The target is a DUF2524 family protein from Bacillaceae: MVNQKLKEALIQVEIAERNLMDAQGNNDPQHYQRASLDIHYAQSLLNSVHGIIQDASQEEQQQYHRAQEMMRILEETHASL

The starting binder is a nanobody of 123 residues: DVQLVESGGGLVQAGGSLRLSCAASGFISSDNSMYWGRQAPGKGREWVSGILGLIGTTYYASSVKGRFTISRDNAKNTLYLQMNNLKPEDTALYYCATAVIETSGKRLLIIYWGQGTQVTVSS

Predicted structure:
């Protein structure tokens, strides 16, 4: 359902954020690569919600758009490392 | 500038409780993720708990889940960590951190750290 799929995607975006911050703090190839994988996975989950987000509540649609903006920031931050 | 000041640490016996506070100032809002981390002597830093800015969910490391509770008072711009049933292995420097989106040039997520407050749990 939209709620469950969106919740899973939002959780994965937060995991990607946390692991990217670990990569900033530890600055080694293993943490950098893990952050890249987390970002890609989170984006794939968000992509899976795209076709059904119009059926979601206004609050859920806002969360989805905030998550997409956060993903752009995470990708830019990862690329700057 | 972002400033984070921790307080509430101290010496406590195993099984005891402490409440840590992190007073934040600068450009911090409820949209910023905030975290507690800790560093034991001779060990790397680890995340203990966080309130994530995207949907406001809480995160706990498995070693503290069920014993620690994170909370935030947005009116006071203060993050809290209630630590119950403390164990000697909880002994560490505890610090708060926040992730802030820098808006000059590229939009990057930047971490700011406090200096920390010492928690020592005696057996």

The site is helical. One stretch of the target presents Leu10, Glu14, Glu17, Arg18 and Met21, and another runs from Gln63 to Ser80. The binder's CDR1 and CDR2 loops lie around target Glu14, Glu17, Arg18 and Arg66, its framework residue Trp47 meets target Asp22, and CDR3 reaches from target Met21 and Gln24 to Ile73, Glu76 and Thr77. Numbering is sequential along each chain and follows no antibody scheme. Every structure and every effect of a mutation described here is computed, not measured.

Under the first variant, p.Ser33Tyr/p.Tyr59Ser, interaction with the target is predicted to be disfavoured relative to the starting design. Originally, binder Ser33 hydrogen bonds to target Glu17, and binder Tyr59 lies against target Arg18. The variant cannot be placed reliably, so its contacts are unknown. A ring may crowd position 33, or serine may cover too little at 59. The starting design remains the current lead.

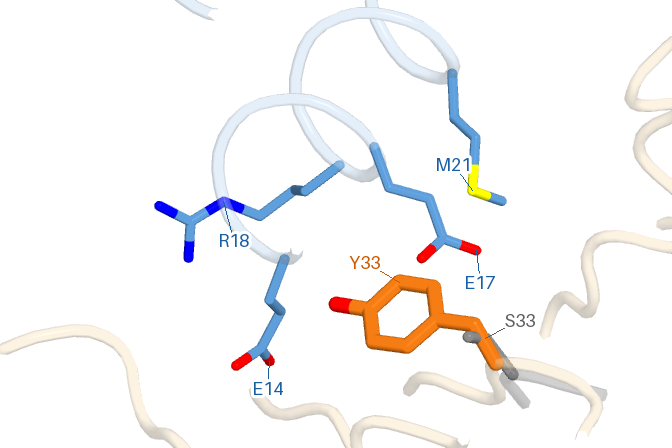
The p.Ser33Tyr mutation near target Glu14, Glu17, Arg18 and Met21, with the old side chain gray, the new one orange and target residues blue. Each close-up shows one of several predicted models, with close polar atoms joined by dashes; only those that persist from model to model count as bonds in the text.

Carrying p.Ile55Thr, the binder is about unchanged in predicted binding, and the mutation is not kept. In CDR2, Ile55 touches target Leu10, Glu14 and Gln63 and makes a backbone hydrogen bond to Glu14. The smaller, more polar threonine retains only Leu10, while neighbouring binder residues Leu54 and Thr57 also lose contacts. These losses do not explain why the variant holds level.

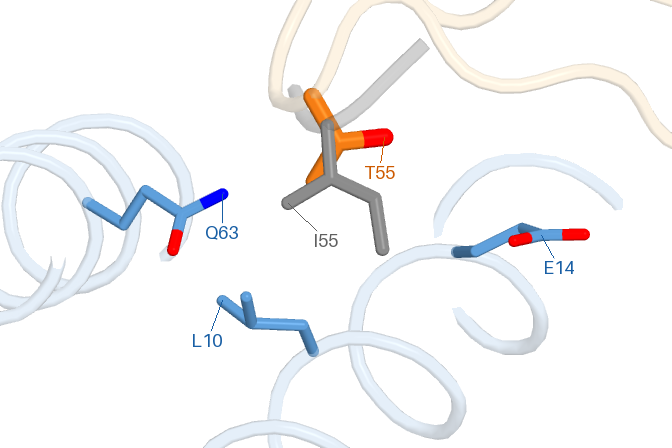
The p.Ile55Thr mutation beside target Leu10, Glu14 and Gln63.

The expectation for p.Tyr35Gln is that it leaves binding much as it is. Tyr35 in CDR1 rests against target Arg18 and Met21, whereas glutamine reaches only Met21. The ring's contact with Arg18 therefore seems dispensable, but removing it brings no advantage, and the current lead stays.

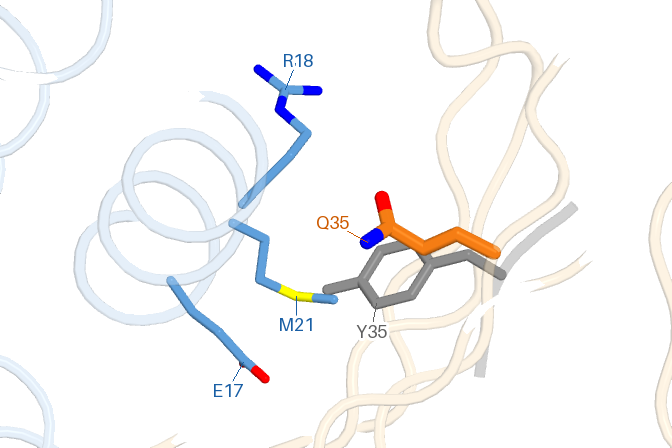
The p.Tyr35Gln mutation with target Glu17, Arg18 and Met21.

Under p.Ala99Trp/p.Leu109Ala, the modelled interaction is disfavoured. In CDR3, Ala99 only grazes target Glu17 and Met21, and tryptophan extends to target Leu20, Met21, Gln24 and Leu74. Shortening binder Leu109, however, removes its packing against target Glu17 and Thr77 and its backbone hydrogen bond to Gln24, leaving the backbone bond to Thr77. The added bulk may fit poorly or fail to repay the lost leucine. Neither mutation is retained.

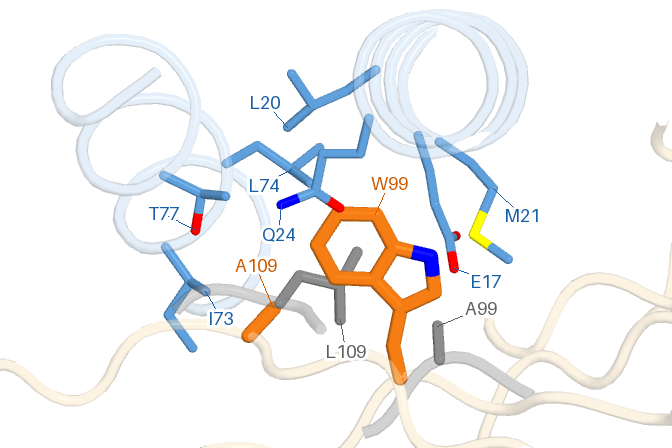
The p.Ala99Trp/p.Leu109Ala mutations among target Glu17, Leu20, Met21, Gln24, Leu74 and Thr77.

With p.Ser33Leu/p.Tyr35Gln/p.Leu52Ile, predicted binding is severely impaired, and no dependable complex emerges. Glutamine at binder position 35 is tolerated alone, which directs suspicion to the other mutations or their combination. Leucine cannot reproduce the hydrogen bond from binder Ser33 to target Glu17, and isoleucine branches closer to the backbone where binder Leu52 meets target Glu14. The current lead stands.

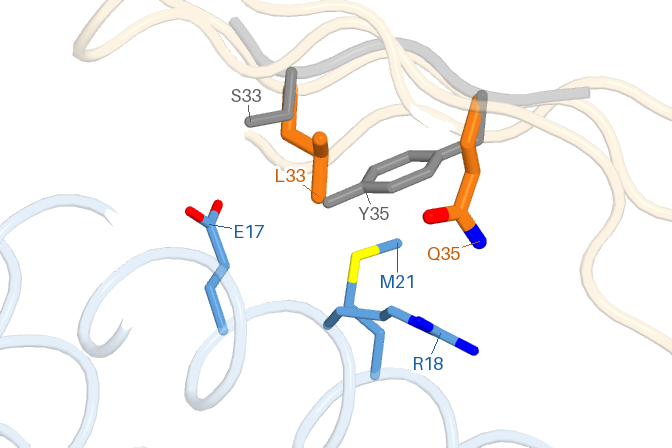
The p.Ser33Leu/p.Tyr35Gln mutations facing target Glu17, Arg18 and Met21.

The prediction for p.Leu108Asp is that it weakens binding, so leucine stays. Leu108 in CDR3 lies against target Glu76 and Ser80. The variant's placement is uncertain, but aspartate would remove nonpolar surface and bring a negative charge close to a glutamate, either of which could account for the decline.

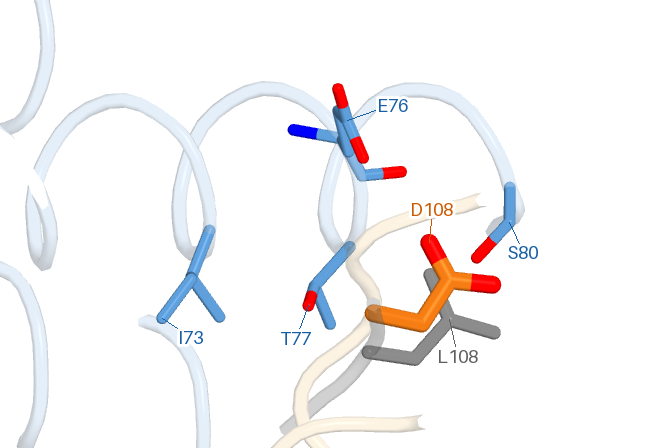
The p.Leu108Asp mutation near target Ile73, Glu76, Thr77 and Ser80.

Under p.Leu54Lys/p.Ile55Leu/p.Tyr59Asp, interaction is expected to be disfavoured. Binder Leu54 nestles among target Leu10, Val13, Glu14, Arg66 and Ala67, whereas lysine finds no stable contact. Binder Leu55 keeps only target Leu10. Binder Asp59 trades packing for a salt bridge with target Arg18, and framework Trp47 loses its hydrogen bond to target Asp22. Vacating the leucine's niche at 54 plausibly outweighs the new charge pair, though that mutation is not tested alone. The variant is dropped.

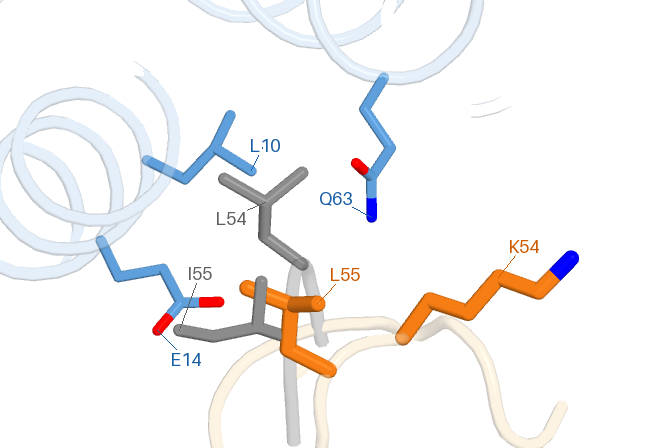
The p.Leu54Lys/p.Ile55Leu mutations by target Leu10, Glu14 and Gln63, with the old binder laid onto the new pose.

Carrying p.Tyr35Phe/p.Leu54Gln, the binder is greatly impaired in computed binding and has no trustworthy placement. Phenylalanine removes only the hydroxyl of binder Tyr35, while glutamine puts a polar amide where binder Leu54 meets target Leu10, Val13 and Ala67. Since position 35 tolerates a larger change, position 54 is the likelier source of trouble. Both mutations are discarded.

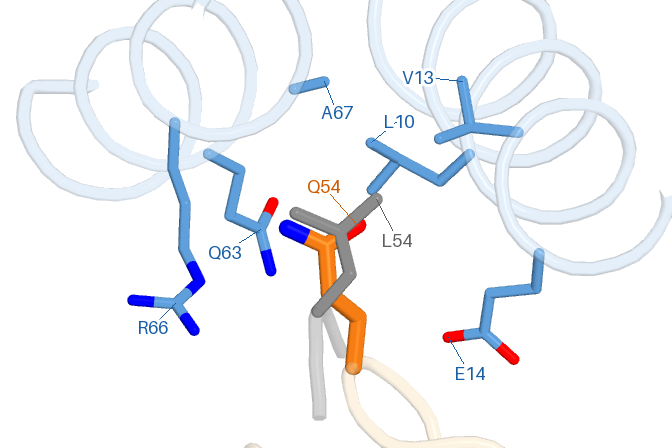
The p.Leu54Gln mutation amid target Leu10, Val13, Glu14, Gln63, Arg66 and Ala67.

We expect p.Tyr35Thr/p.Tyr59Glu to leave binding roughly unchanged. Binder Thr35 keeps target Met21 but gives up Arg18, which now forms a salt bridge with binder Glu59. The hydrogen bond from binder Trp47 to target Asp22 disappears. Gains and losses may cancel, and surface salt bridges often yield little because both charges are already well solvated. The starting design is still the current lead.

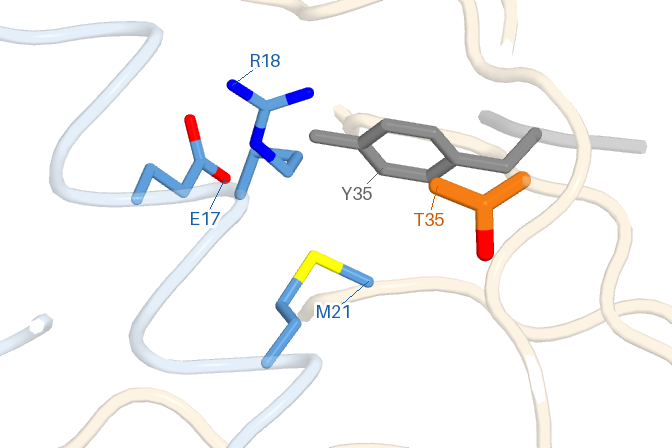
The p.Tyr35Thr mutation alongside target Glu17, Arg18 and Met21.

Under p.Leu52Gly/p.Thr57Ser/p.Ile110Pro, interaction is predicted to be favoured. Glycine at binder position 52 nearly abandons target Glu14, but binder Ser57 keeps threonine's hydrogen bond to that glutamate and adds a backbone one. Binder Ile55 also gains target Ile11. Smaller side chains may let CDR2 settle more closely around Glu14. Binder position 110 has no lasting contact before or after, though proline could reshape CDR3, where Arg107 exchanges target Glu69 for Glu76. No single mutation can take the credit, and all three pass into the current lead.

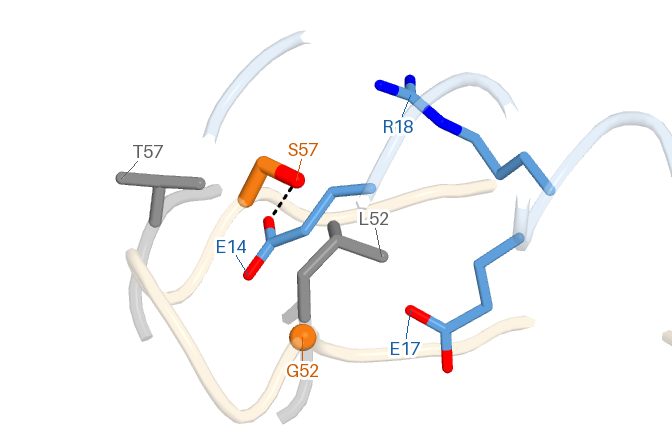
The p.Leu52Gly/p.Thr57Ser mutations around target Glu14, Glu17 and Arg18.

Carrying p.Arg107Pro, the binder is impaired in modelled binding relative to this new lead. Binder Arg107 both lies against target Glu76 and forms a salt bridge with it. Proline preserves the packing and gains a backbone hydrogen bond to target Thr77, but has no charge. The lost attraction or a stiffer loop may be responsible, and arginine is retained.

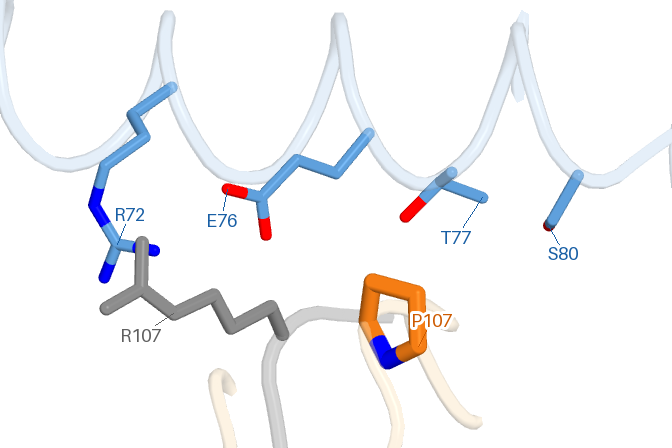
The p.Arg107Pro mutation near target Arg72, Glu76, Thr77 and Ser80.

The prediction for p.Ile55Gly is that it weakens binding sharply. In the current lead, Ile55 covers target Leu10, Ile11 and Glu14, with a backbone hydrogen bond to Glu14. The variant yields no reliable arrangement and is set aside. Threonine, tolerated in the starting design, still reaches Leu10, whereas glycine offers no side chain and may also loosen the loop.

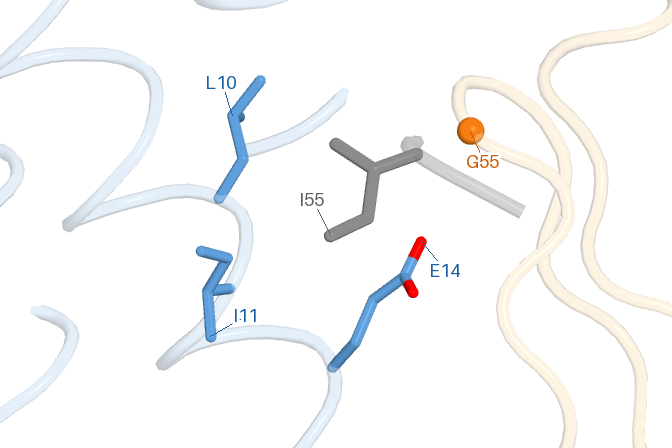
The p.Ile55Gly mutation by target Leu10, Ile11 and Glu14, with the variant laid onto the earlier design's pose.

Under p.Ile55Asp/p.Ser57Asn/p.Thr58Ala, the computed interaction is strongly disfavoured, and the new contacts cannot be assigned. Aspartate at binder position 55 would face nonpolar target Leu10 and Ile11 and the like-charged Glu14. Asparagine could disturb the hydrogen bonds from binder Ser57 to Glu14, while binder Thr58 has no steady contact to lose. The first two are the more plausible causes, and none is kept.

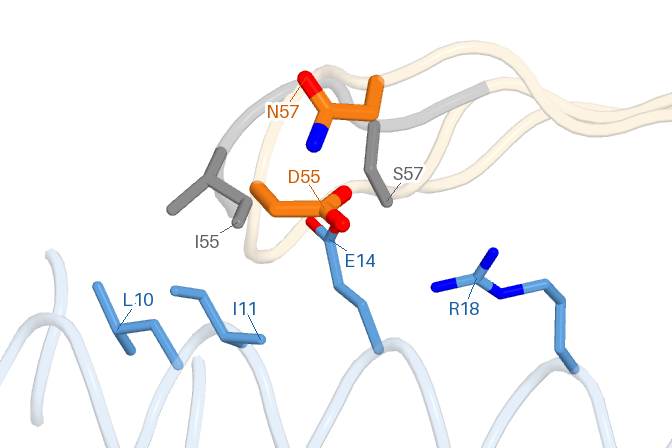
The p.Ile55Asp/p.Ser57Asn mutations by target Leu10, Ile11, Glu14 and Arg18, with the variant superposed on the earlier design's pose.

With p.Gly56Leu/p.Thr58Arg/p.Arg107Phe, the binder is impaired in predicted binding. Neither new CDR2 side chain engages the target consistently. Binder Phe107 lies against target Glu76 and Thr77 but cannot form arginine's salt bridge. The whole binder shifts, gaining CDR3 contacts while its Trp47 loses target Met21 and its Leu54 loses target Leu10. Such a spread of changes obscures the cause, and the current lead holds.

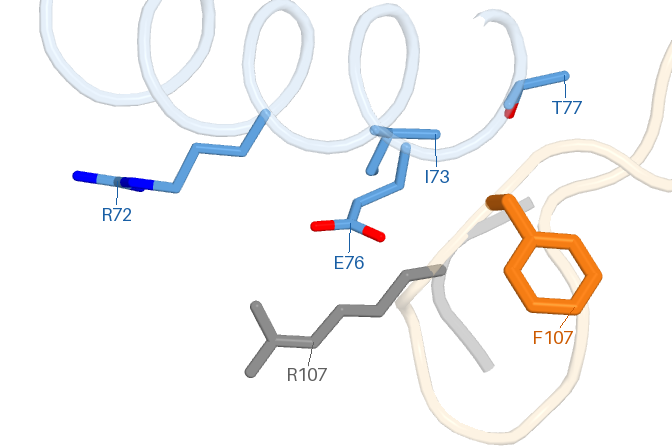
The p.Arg107Phe mutation with target Arg72, Ile73, Glu76 and Thr77.

We expect p.Ala99Ser to strengthen binding. In the current lead, Ala99 only brushes target Met70 and Ile73. Serine adds a hydroxyl that hydrogen bonds to target Glu17, plausibly satisfying the carboxylate with little extra bulk. Other contacts rearrange too: binder Asp31 trades a backbone hydrogen bond to target Arg66 for a salt bridge, and binder Leu108 replaces Leu109 against target Ile73. The mutation is carried forward.

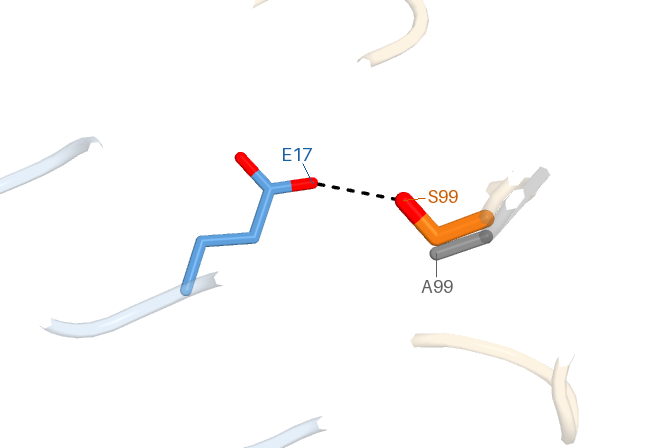
The p.Ala99Ser mutation beside target Glu17, with the old binder superposed on the new pose.

Under p.Ser33Thr/p.Gly53Arg, the modelled interaction is favoured. Binder Thr33 preserves serine's hydrogen bond to target Glu17. Where binder Gly53 scarcely meets target Glu14, arginine lies along target Glu17 and Met70, forms a salt bridge with Glu17, and makes backbone hydrogen bonds to Glu14 and Arg66. Its long stem and positive tip appear to suit this mixed surface, although the two mutations are not separated. Both join the current lead, even though binder Ser99 loses its hydrogen bond and binder Asp31 its salt bridge.

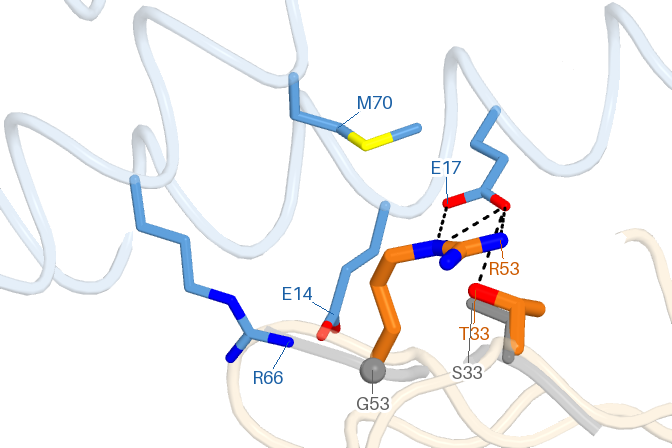
The p.Ser33Thr/p.Gly53Arg mutations among target Glu14, Glu17, Arg66 and Met70.

Carrying p.Arg53Gly/p.Ser99Ala/p.Ile111Thr, the binder is heavily impaired in predicted binding. Binder Gly53 retains only the backbone hydrogen bond to target Arg66. Binder Ala99 rests against target Met21, while binder Thr111 replaces isoleucine's packing there with a hydrogen bond to the Met21 backbone and also bonds to target Gln24. Binder Ser57 loses its backbone bond to target Glu14. Removing arginine probably matters, but so may the lost nonpolar contact at 111. The variant is rejected.

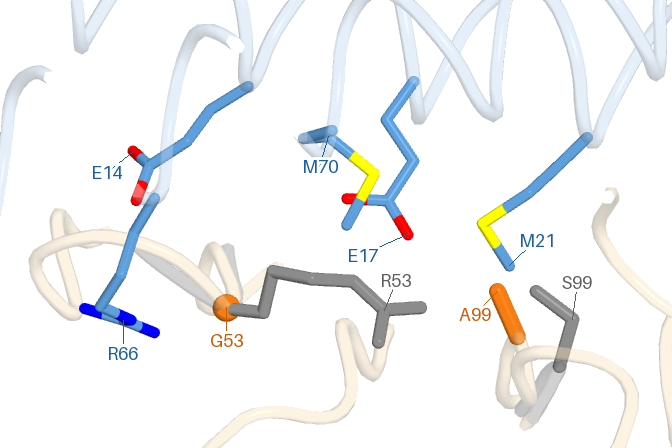
The p.Arg53Gly/p.Ser99Ala mutations near target Glu14, Glu17, Met21, Arg66 and Met70.

The best design overall carries p.Ser33Thr/p.Leu52Gly/p.Gly53Arg/p.Thr57Ser/p.Ala99Ser/p.Ile110Pro. Its predicted binding is far better than that of the starting design, and its interface is modelled with confidence. Its sequence is: DVQLVESGGGLVQAGGSLRLSCAASGFISSDNTMYWGRQAPGKGREWVSGIGRLIGSTYYASSVKGRFTISRDNAKNTLYLQMNNLKPEDTALYYCATSVIETSGKRLLPIYWGQGTQVTVSS

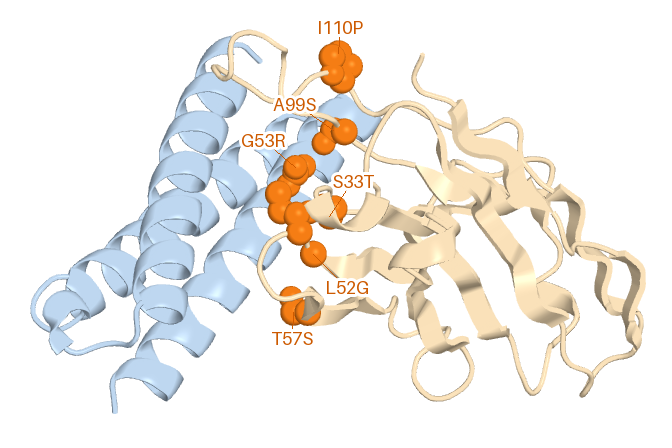
The whole final complex, with the target pale blue, the binder pale orange and side chains that differ from the start as orange spheres.

For this target, the predictions favour a CDR2 that surrounds target Glu14 with backbone hydrogen bonds from binder positions 53 to 57, with small residues at 52, 56 and 57. They favour nonpolar side chains in that loop as well: Leu54 against target Val13 and Ala67, and Ile55 against target Leu10 and Ile11. Target Glu17 is best served by arginine at binder position 53 and a small hydroxyl residue at 33. Serine is preferred to alanine at 99, although its hydrogen bond does not persist.

Elsewhere, the favoured binder keeps Trp47 at target Asp22, arginine at 107 beside target Glu76, and nonpolar Ile101, Leu108 and Ile111 over the patch formed by target Met21, Met70 and Ile73. Binder position 35 is permissive, and an acid at 59 pairs with target Arg18 without evident benefit. Single mutations argue against glycine at 55, proline at 107 and aspartate at 108. With less certainty, because the evidence comes from combined mutations, the predictions also discourage bulky residues at 33, polar or charged replacements at 54, an acid at 55, and smaller side chains at 109 or 111.